# Replacements in a minibinder against a Desulfurobacterium peptidylprolyl isomerase

The target is a peptidylprolyl isomerase from Desulfurobacterium, possibly a single domain of it.

Target sequence: MMKKLLTALTIITVATTPVMAKSKIIAKVDNVTITQQDLNNLLDSLPTQYDKNDPKVRKELIKFLIDQEILVQEARREGIDKDPKVKKQIENTIKQILATALLNKKIPESKIKVTDKELKAFYEKHKNELKGLDGKPVPFDQIKNFLKAQLIKQKQQQAVEEYINSIKKNHKIEIIGEGK

Starting binder sequence: SKTEPEKIAEEAIKITDEVFEGGDPRDLMERIESAIARAEEDPGNKKNQEALKTLNLLRFIVSLRL

Predicted complex (target, then binder):
């Protein structure tokens, strides 16, 4: 549950683009422009130490942007975006993007902290459930990173639940139908 | 020794090189999806978040070559 929500967060950085100064047009597919900003967004997805000035790399990414746009326009011409299954997938993807973007804005990852004190307390509470081959609790140092990851997930889940509960009062909610 | 996020980041760099050098798209796709799954096990890690950003782009590029 929490893992899927965090995965969606890593996909979405595009929806919050401010009103930008002019971006140079580098290609056109019919009436759709492809800009330097589109290319830069892809270059920024490459590993930090990668040579983003390599003309071969830039050519391949421009080709990709062009190919992607051609495929999208052809899909729309054929009505693929109107297919009920595809339309539902698009709707669900938009819901995931918007919900994830809101949670990321309200509960930024930088605010999820796990102290050493909390981590040790969590270990002490559960250590008898975490036994090694000798039948004794796995030492804290050996499992610390795993426990930290688990506690971060728990804290994030709690923060999300609290946020959702805090905003529910602003919405009219009716459950109509099966509750099984 | 190297951490799992460091190993994933190194694999992402190797895959990036091979994508732009024209490596076998079927082999690349398997490695991309494996690396994505590994990174998603700890998605709060910053190195994993950066690797996922790269790997998701590469997955899309390689998918057009299959």
């Amino acid at each position: 549950m929490m893992k899927k929500l965090l995965t969606a967060l890593t996909i979405i950085t595009v929806a919050t683009t401010p009103v930008m100064a002019k971006s140079k047009i580098i290609a056109k597919v019919d009436n759709v422009t492809i800009t330097q900003q589109d290319l830069n967004n892809l270059l920024d997805s490459l590993p930090t130490q990668y040579d983003k000035n390599d003309p071969k790399v830039r050519k391949e990414l421009i080709k990709f942007l062009i190919d992607q746009e051609i495929l999208v326009q052809e899909a729309r011409r054929e009505g693929i975006d109107k297919d009920p299954k595809v339309k539902k997938q698009i709707e669900n993807t938009i819901k995931q993007i918007l919900a994830t973007a809101l949670l990321n804005k309200k509960i930024p990852e930088s605010k999820i902290k796990v102290t050493d004190k909390e981590l040790k307390a969590f270990y002490e509470k559960h250590k008898n459930e975490l036994k090694g081959l000798d039948g004794k609790p796995v030492p804290f140092d050996q499992i610390k990173n795993f426990l930290k990851a688990q506690l971060i997930k728990q804290k994030q889940q709690q923060a999300v639940e609290e946020y959702i509960n805090s905003i529910k009062k602003n919405h009219k909610i009716e459950i109509i139908g099966e509750g099984k | 020794s190297k951490t799992e996020p460091e190993k994933i980041a190194e694999e992402a760099i190797k895959i990036t090189d091979e994508v732009f050098e024209g490596g076998d798209p079927r082999d690349l796709m398997e490695r991309i999806e494996s690396a994505i799954a590994r990174a998603e096990e700890d998605p709060g890690n910053k190195k994993n978040q950066e690797a996922l950003k790269t790997l998701n782009l590469l997955r899309f590029i390689v998918s057009l070559r299959l």

All structures and binding effects described here are predicted by computation, and none has been measured.

## Design 1

Does replacing the binder's F with W at position 60, along with S to M at position 63, do anything to binding?

Yes, it is predicted to strengthen it, and this becomes the running best. Both positions lie in the binder's third helix. W60 rests against the target's F64, as F60 did, and position 63 makes no lasting contact before or after. The contacts do not explain the gain.

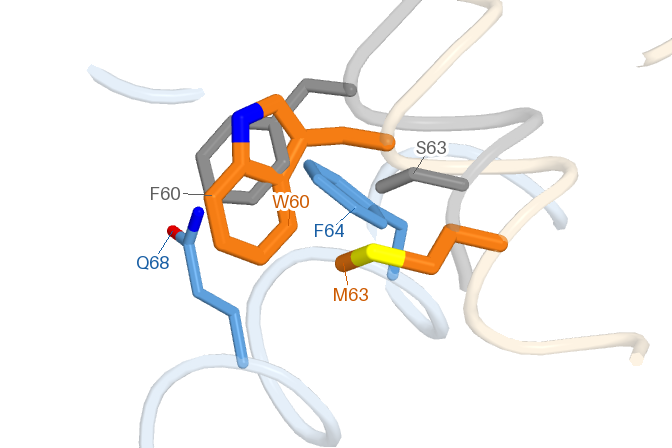
F to W at 60 and S to M at 63 near the target's F64 and Q68, with old side chains gray, new ones orange and target residues blue. Here and below, any dashes link polar atoms that lie close in one sampled model; the description keeps to bonds found in a majority of the models.

## Design 2

Which binds more strongly, the running best or a design with F to R at position 20 and Q to E at position 49?

The running best, by a wide predicted margin. The variant cannot be placed on the target with confidence. The binder's F20, in the first helix, normally nestles among the target's L46, Y50, V57, E60 and L61, while the binder's Q49 has no stable partner. A charged arginine probably suits that largely hydrophobic patch poorly.

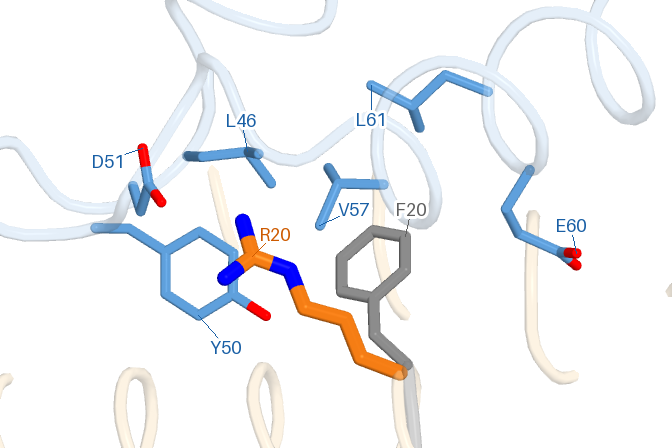
F to R at 20, overlaid on the earlier design's pose, with the target's L46, Y50, V57, E60 and L61.

## Design 3

What would you expect from D to A at position 17, E to D at position 21 and L to D at position 57?

Expect much weaker binding. In the first helix, position 17 still just grazes the target's Y50, and D21 gains a salt bridge to the target's K56. In the third, D57 hydrogen-bonds to the target's S45 but loses leucine's contact with F64. The binder's I13 also leaves the target's Q49, and its T54 loses a backbone-to-backbone bond with S45. Putting a charge beside the target's hydrophobic L42 may cost more than the new polar bonds repay.

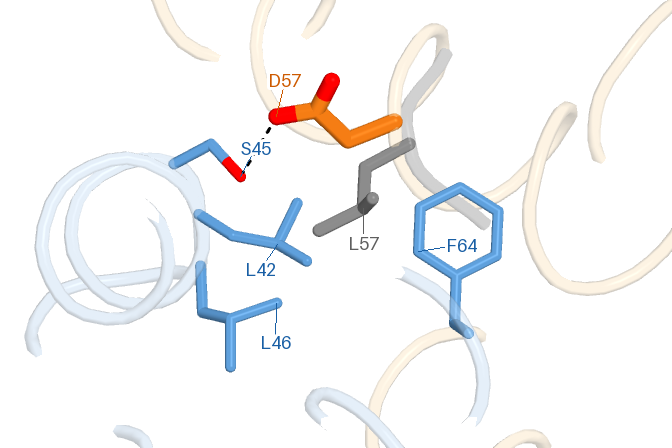
L to D at 57 with the target's L42, S45, L46 and F64.

## Design 4

Gain, loss or no change from K to M at position 2 and G to L at position 44?

A predicted gain, so both replacements join the running best. Neither loop position had a lasting contact, and M2 still has none. L44, however, lies against the target's L103, and its backbone hydrogen-bonds to the target's Q156.

Nearby, the binder's D42 meets the target's K153, its K46 backbone bonds to E109, and its Q49 bonds to N104, although its L57 leaves S45. The leucine plausibly anchors an additional binding patch.

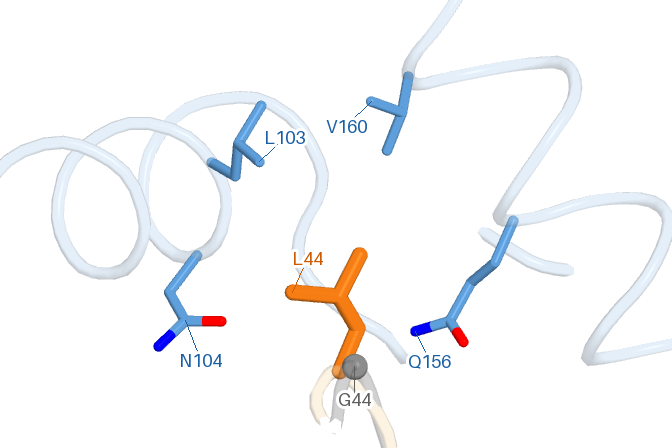
G to L at 44, with the old binder overlaid on the new pose, near the target's L103, N104, Q156 and V160.

## Design 5

Would you keep or drop a design with T to L at position 16 and Q to N at position 49?

Drop it, since predicted binding suffers. The binder's T16, in the first helix, sits against the target's loop residues P47 and Y50. Leucine also reaches the target's L46, but the pose shifts and the binder's F20 loses that same partner. The binder's I13 leaves P47, and its L44 loses the bond to Q156. The shorter N49 no longer bonds to the target's N104. Crowding at 16, lost reach at 49 or both could be responsible.

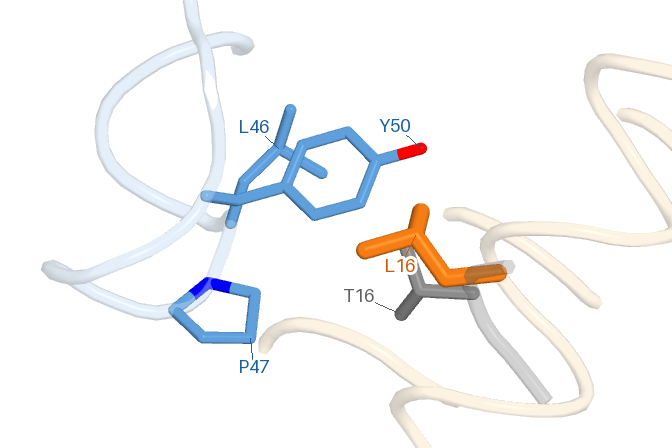
T to L at 16 with the target's L46, P47 and Y50.

## Design 6

Do I to V at position 13 and E to Q at position 41 affect binding at all?

Not really: the prediction is neutral, and the running best stands. In the binder's first helix, valine preserves isoleucine's contact with the target's P47, suggesting that a slightly smaller branched side chain is enough. Position 41, in the second helix, only brushes the target's K153, charged or not.

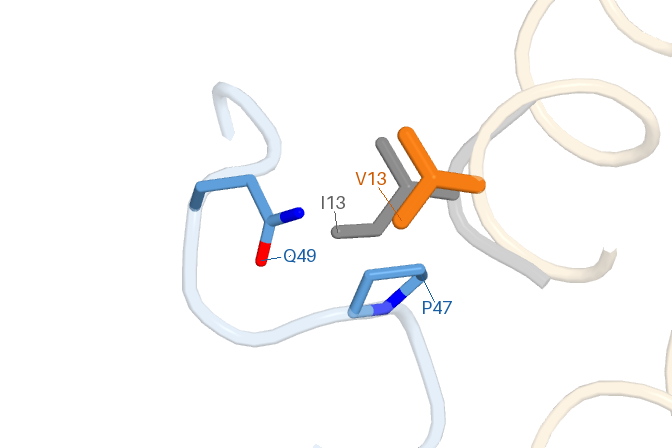
I to V at 13 with the target's P47 and Q49.

## Design 7

How does a design with I to D at position 13, I to L at position 15 and T to A at position 16 rank against the running best?

The running best is predicted to bind more strongly. The binder's D13 stays on the target's P47 and adds a hydrogen bond to the target's Q49. A16 still touches P47 and Y50, and position 15 remains uninvolved. No partner is lost, so the cause is uncertain, but aspartate and alanine may offer too little nonpolar surface to cover the proline and tyrosine rings.

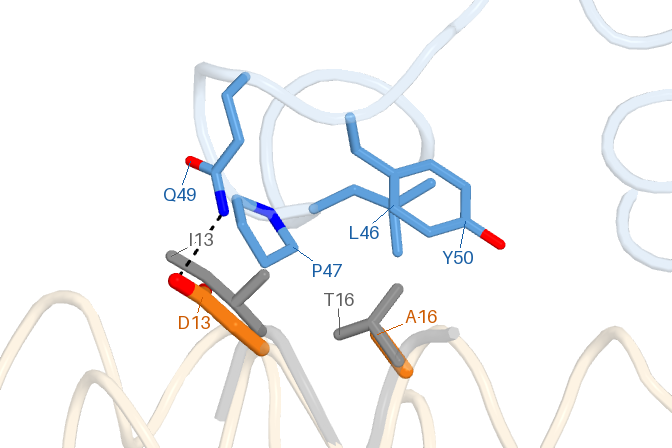
T to A at 16 and I to D at 13 with the target's L46, P47, Q49 and Y50.

## Design 8

What should happen with P to A at position 5 and D to P at position 17?

Expect roughly unchanged binding, which leaves the running best in place. Both sit in the binder's first helix, where position 5 has no regular target partner. P17 leans on the target's Y50, which aspartate only grazed, while the binder's K46 loses its backbone bond to the target's E109. These effects may offset each other.

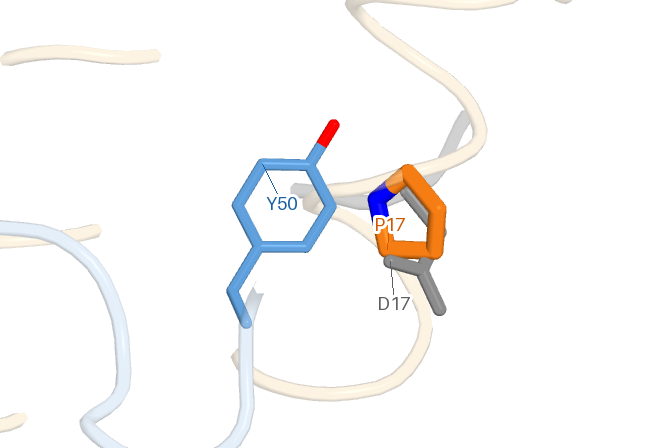
D to P at 17 beside the target's Y50.

## Design 9

Is it a gain, a loss or no change with Q to H at position 49 and T to L at position 54?

A large predicted loss. The binder's T54, in the third helix, touches the target's P47 and hydrogen-bonds to the backbone of S45 through both its own backbone and its side chain. Leucine, which has no hydroxyl, contacts the target's L46 and P47 but makes neither bond. H49 also gives up glutamine's bond to the target's N104. Losing these polar attachments probably outweighs the added hydrophobic contact.

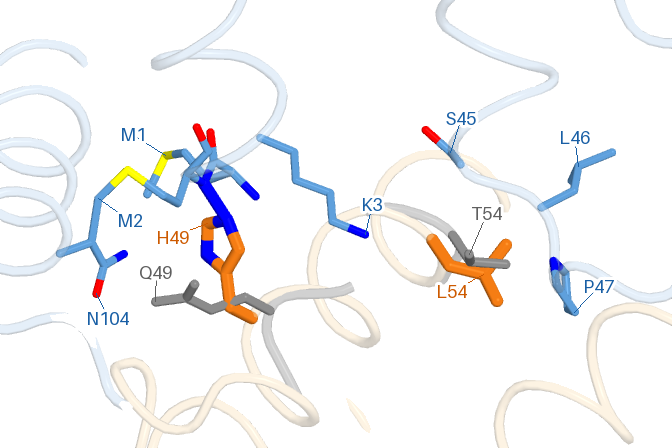
T to L at 54 and Q to H at 49 with target residues including S45, L46, P47 and N104.

## Design 10

Should A to G at position 12 and N to R at position 45 be kept or dropped?

Dropped, as modelled binding weakens. The binder's loop residue N45 only skims the target's E109 and Q156, whereas R45 forms a salt bridge with E109. G12 loses alanine's faint contact with the target's P47. The contacts alone do not account for the decline, though glycine may destabilize the first helix.

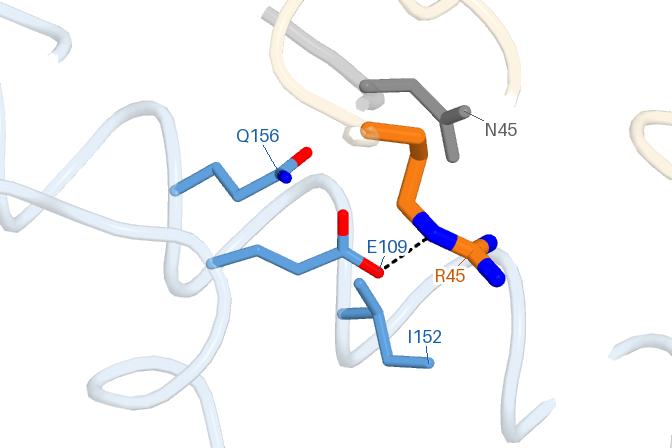
N to R at 45 with the target's E109, I152 and Q156.

## Design 11

Do F to W at position 20 and L to K at position 57 make any difference?

Yes, they greatly weaken predicted binding, and no reliable pose emerges. Two of the binder's hydrophobic contact points change together: F20 in the patch around the target's Y50 and V57, and L57 against the target's L42 and F64. Tryptophan may be too bulky for the first and lysine too polar for the second.

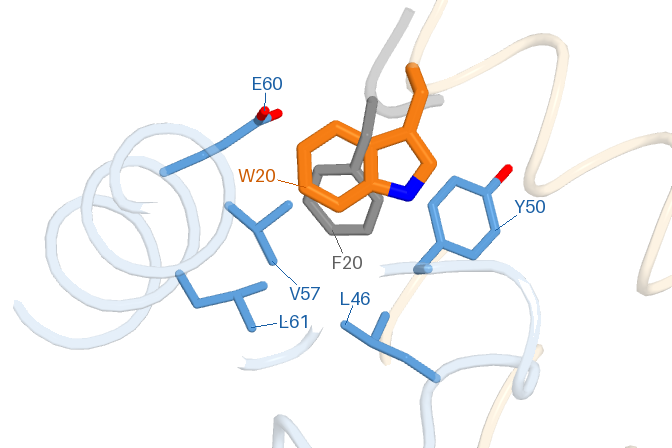
F to W at 20 with the target's L46, Y50, V57, E60 and L61.

## Design 12

Which comes out ahead, F to W at position 20 with L to F at position 64, or the running best?

The running best is predicted to be far stronger. The binder's W20 retains the target's Y50, V57 and E60 and the backbone bond to K56, but loses L46 and L61. In the third helix, the new phenylalanine keeps leucine's contact with the target's F64 and adds L71. Since both tryptophan designs fare badly, a poor fit of the larger ring is the likelier explanation.

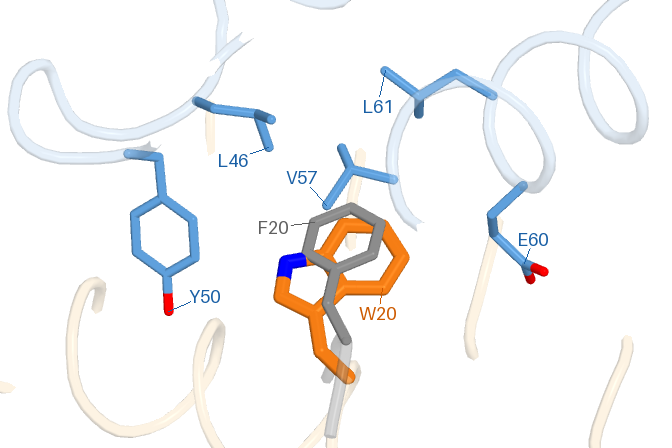
F to W at 20 among the target's L46, Y50, V57, E60 and L61.

## Design 13

What would you expect of I to L at position 13 and T to M at position 16?

Expect far weaker binding. The binder's L13 adds the target's Q49 to its contact with P47, and M16 extends beyond P47 and Y50 to the target's L46. As in design 5, the binder's F20 then loses L46. This repeat suggests that a long side chain at 16 competes with F20 for room, although L13 may contribute too.

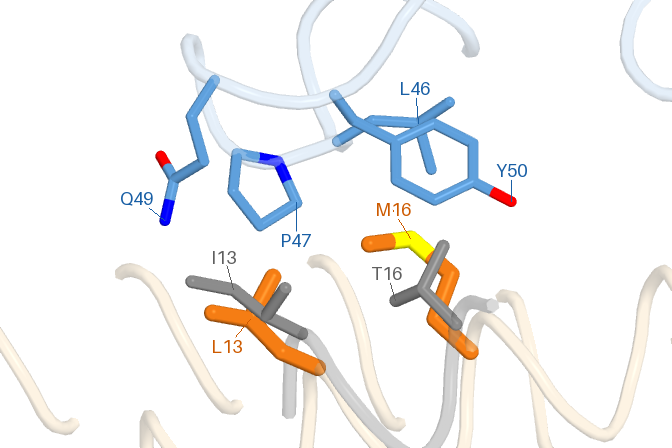
T to M at 16 and I to L at 13 with the target's L46, P47, Q49 and Y50.

## Design 14

Gain, loss or no change from D to N at position 42 and L to N at position 44?

A computed loss. The binder's loop lets go of the target's K153, L103 and Q156, and the neighboring bonds from its K46 to E109 and its Q49 to N104 disappear. The binder's L57 regains the target's S45. This reverses the contact changes of design 4 and supports a hydrophobic anchor at 44, though removing the charge at 42 could also matter.

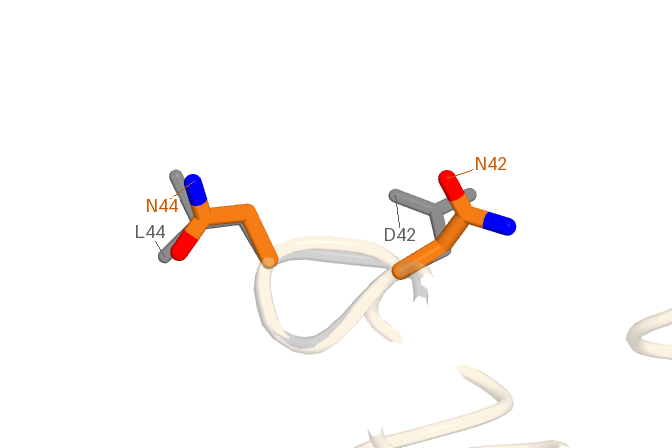
L to N at 44 and D to N at 42, with the old binder overlaid on the new pose and no target residue near enough to draw.

## Design 15

Would you keep T to S at position 3, K to E at position 46 and L to R at position 57?

No, predicted binding falls sharply, and the pose becomes uncertain. In the running best, the binder's T3 rests on the target's N145 and A149, its K46 backbone bonds to E109, and its L57 meets L42 and F64. Glutamate at 46 might repel E109, while arginine at 57 again brings charge to a hydrophobic surface. Their effects cannot be separated.

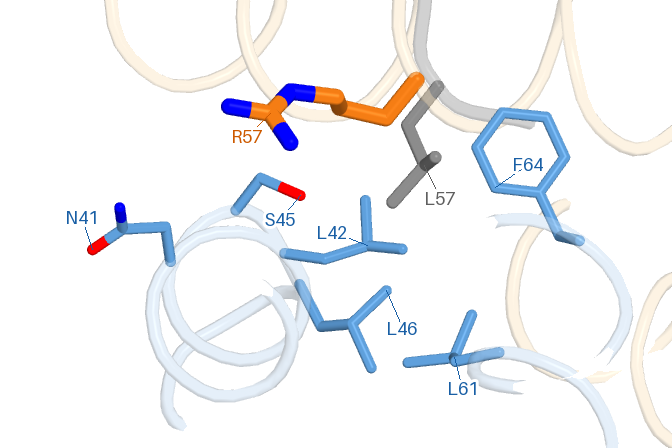
L to R at 57 with target residues including L42, S45, L61 and F64.

## Design 16

Do S to P at position 1, K to N at position 46 and W to G at position 60 do anything to binding?

Yes, they strengthen it in the prediction, giving a new running best. The binder's N46, in the third helix, keeps the backbone bond to the target's E109, adds a side-chain hydrogen bond and fits against it. That is a plausible source of the gain, though it is not tested alone.

The binder's P1 lightly brushes the target's Q142, I143 and F146. G60 scarcely reaches the target's F64, so a large ring at 60 seems dispensable. The binder's L57 picks up the target's S45 and L61, while its F20 leaves L61.

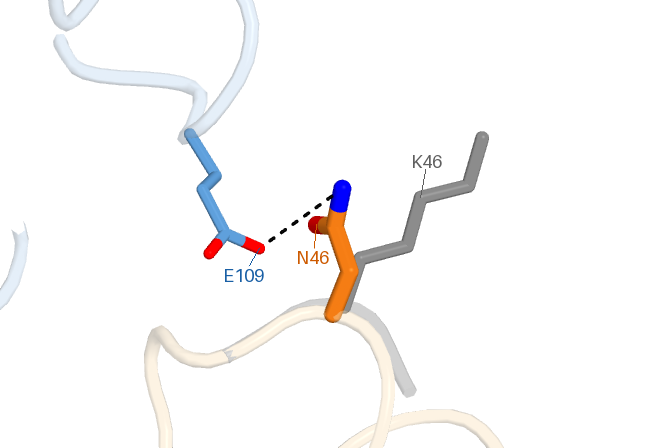
K to N at 46 beside the target's E109.

## Design 17

Rank F to Y at position 20 plus L to T at position 57 against the running best: which binds more strongly?

The running best, by a large computed margin. The binder's Y20 loses the target's L46 and the backbone bond to K56. T57 hydrogen-bonds to the target's S45 but gives up L42, L61 and F64. Each replacement brings a hydroxyl to a site that appears to prefer hydrocarbon.

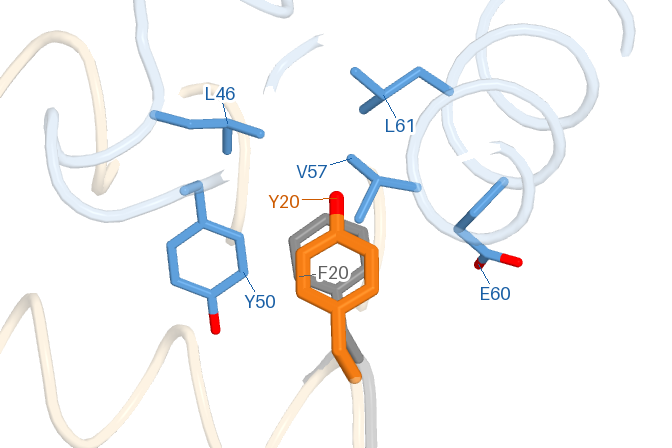
F to Y at 20 with the target's L46, Y50, V57, E60 and L61.

## What does this target want from a binder?

Design 16 is the best overall, with a confidently modelled interface and much stronger predicted binding than the start. It carries P1, M2, L44, N46, G60 and M63.

Final binder sequence: PMTEPEKIAEEAIKITDEVFEGGDPRDLMERIESAIARAEEDPLNNKNQEALKTLNLLRGIVMLRL

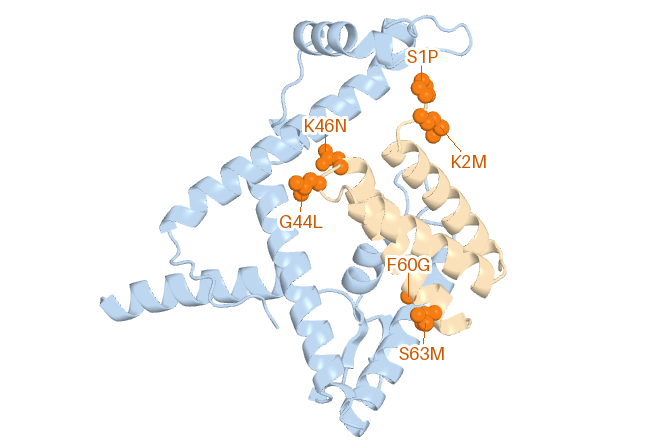
The final complex, with the target pale blue, the binder pale orange and side chains that differ from the start as orange spheres.

Because replacements always come in groups, preferences at single positions are inferences. The predictions favor a hydrophobic core, with the binder's F20 among the target's L46, Y50 and V57, and its L57 against L42, L61 and F64. The binder's I61 and L64 also cover the target's F64, and its R65 pairs with E60.

Around the target's P47, they favor compact, branched side chains: isoleucine or valine at 13, threonine at 16, and threonine at 54 to bond with the backbone of S45. At the additional patch, they favor leucine at 44 against the target's L103, aspartate at 42 by K153, asparagine at 46 for E109 and glutamine at 49 for N104.

They disfavor charged or polar residues at 57, larger or more polar residues at 20, long side chains or alanine at 16, and the loss of threonine's hydrogen bonds at 54. A new salt bridge or extra contact is no guarantee of better predicted binding, especially when an existing anchor is disturbed.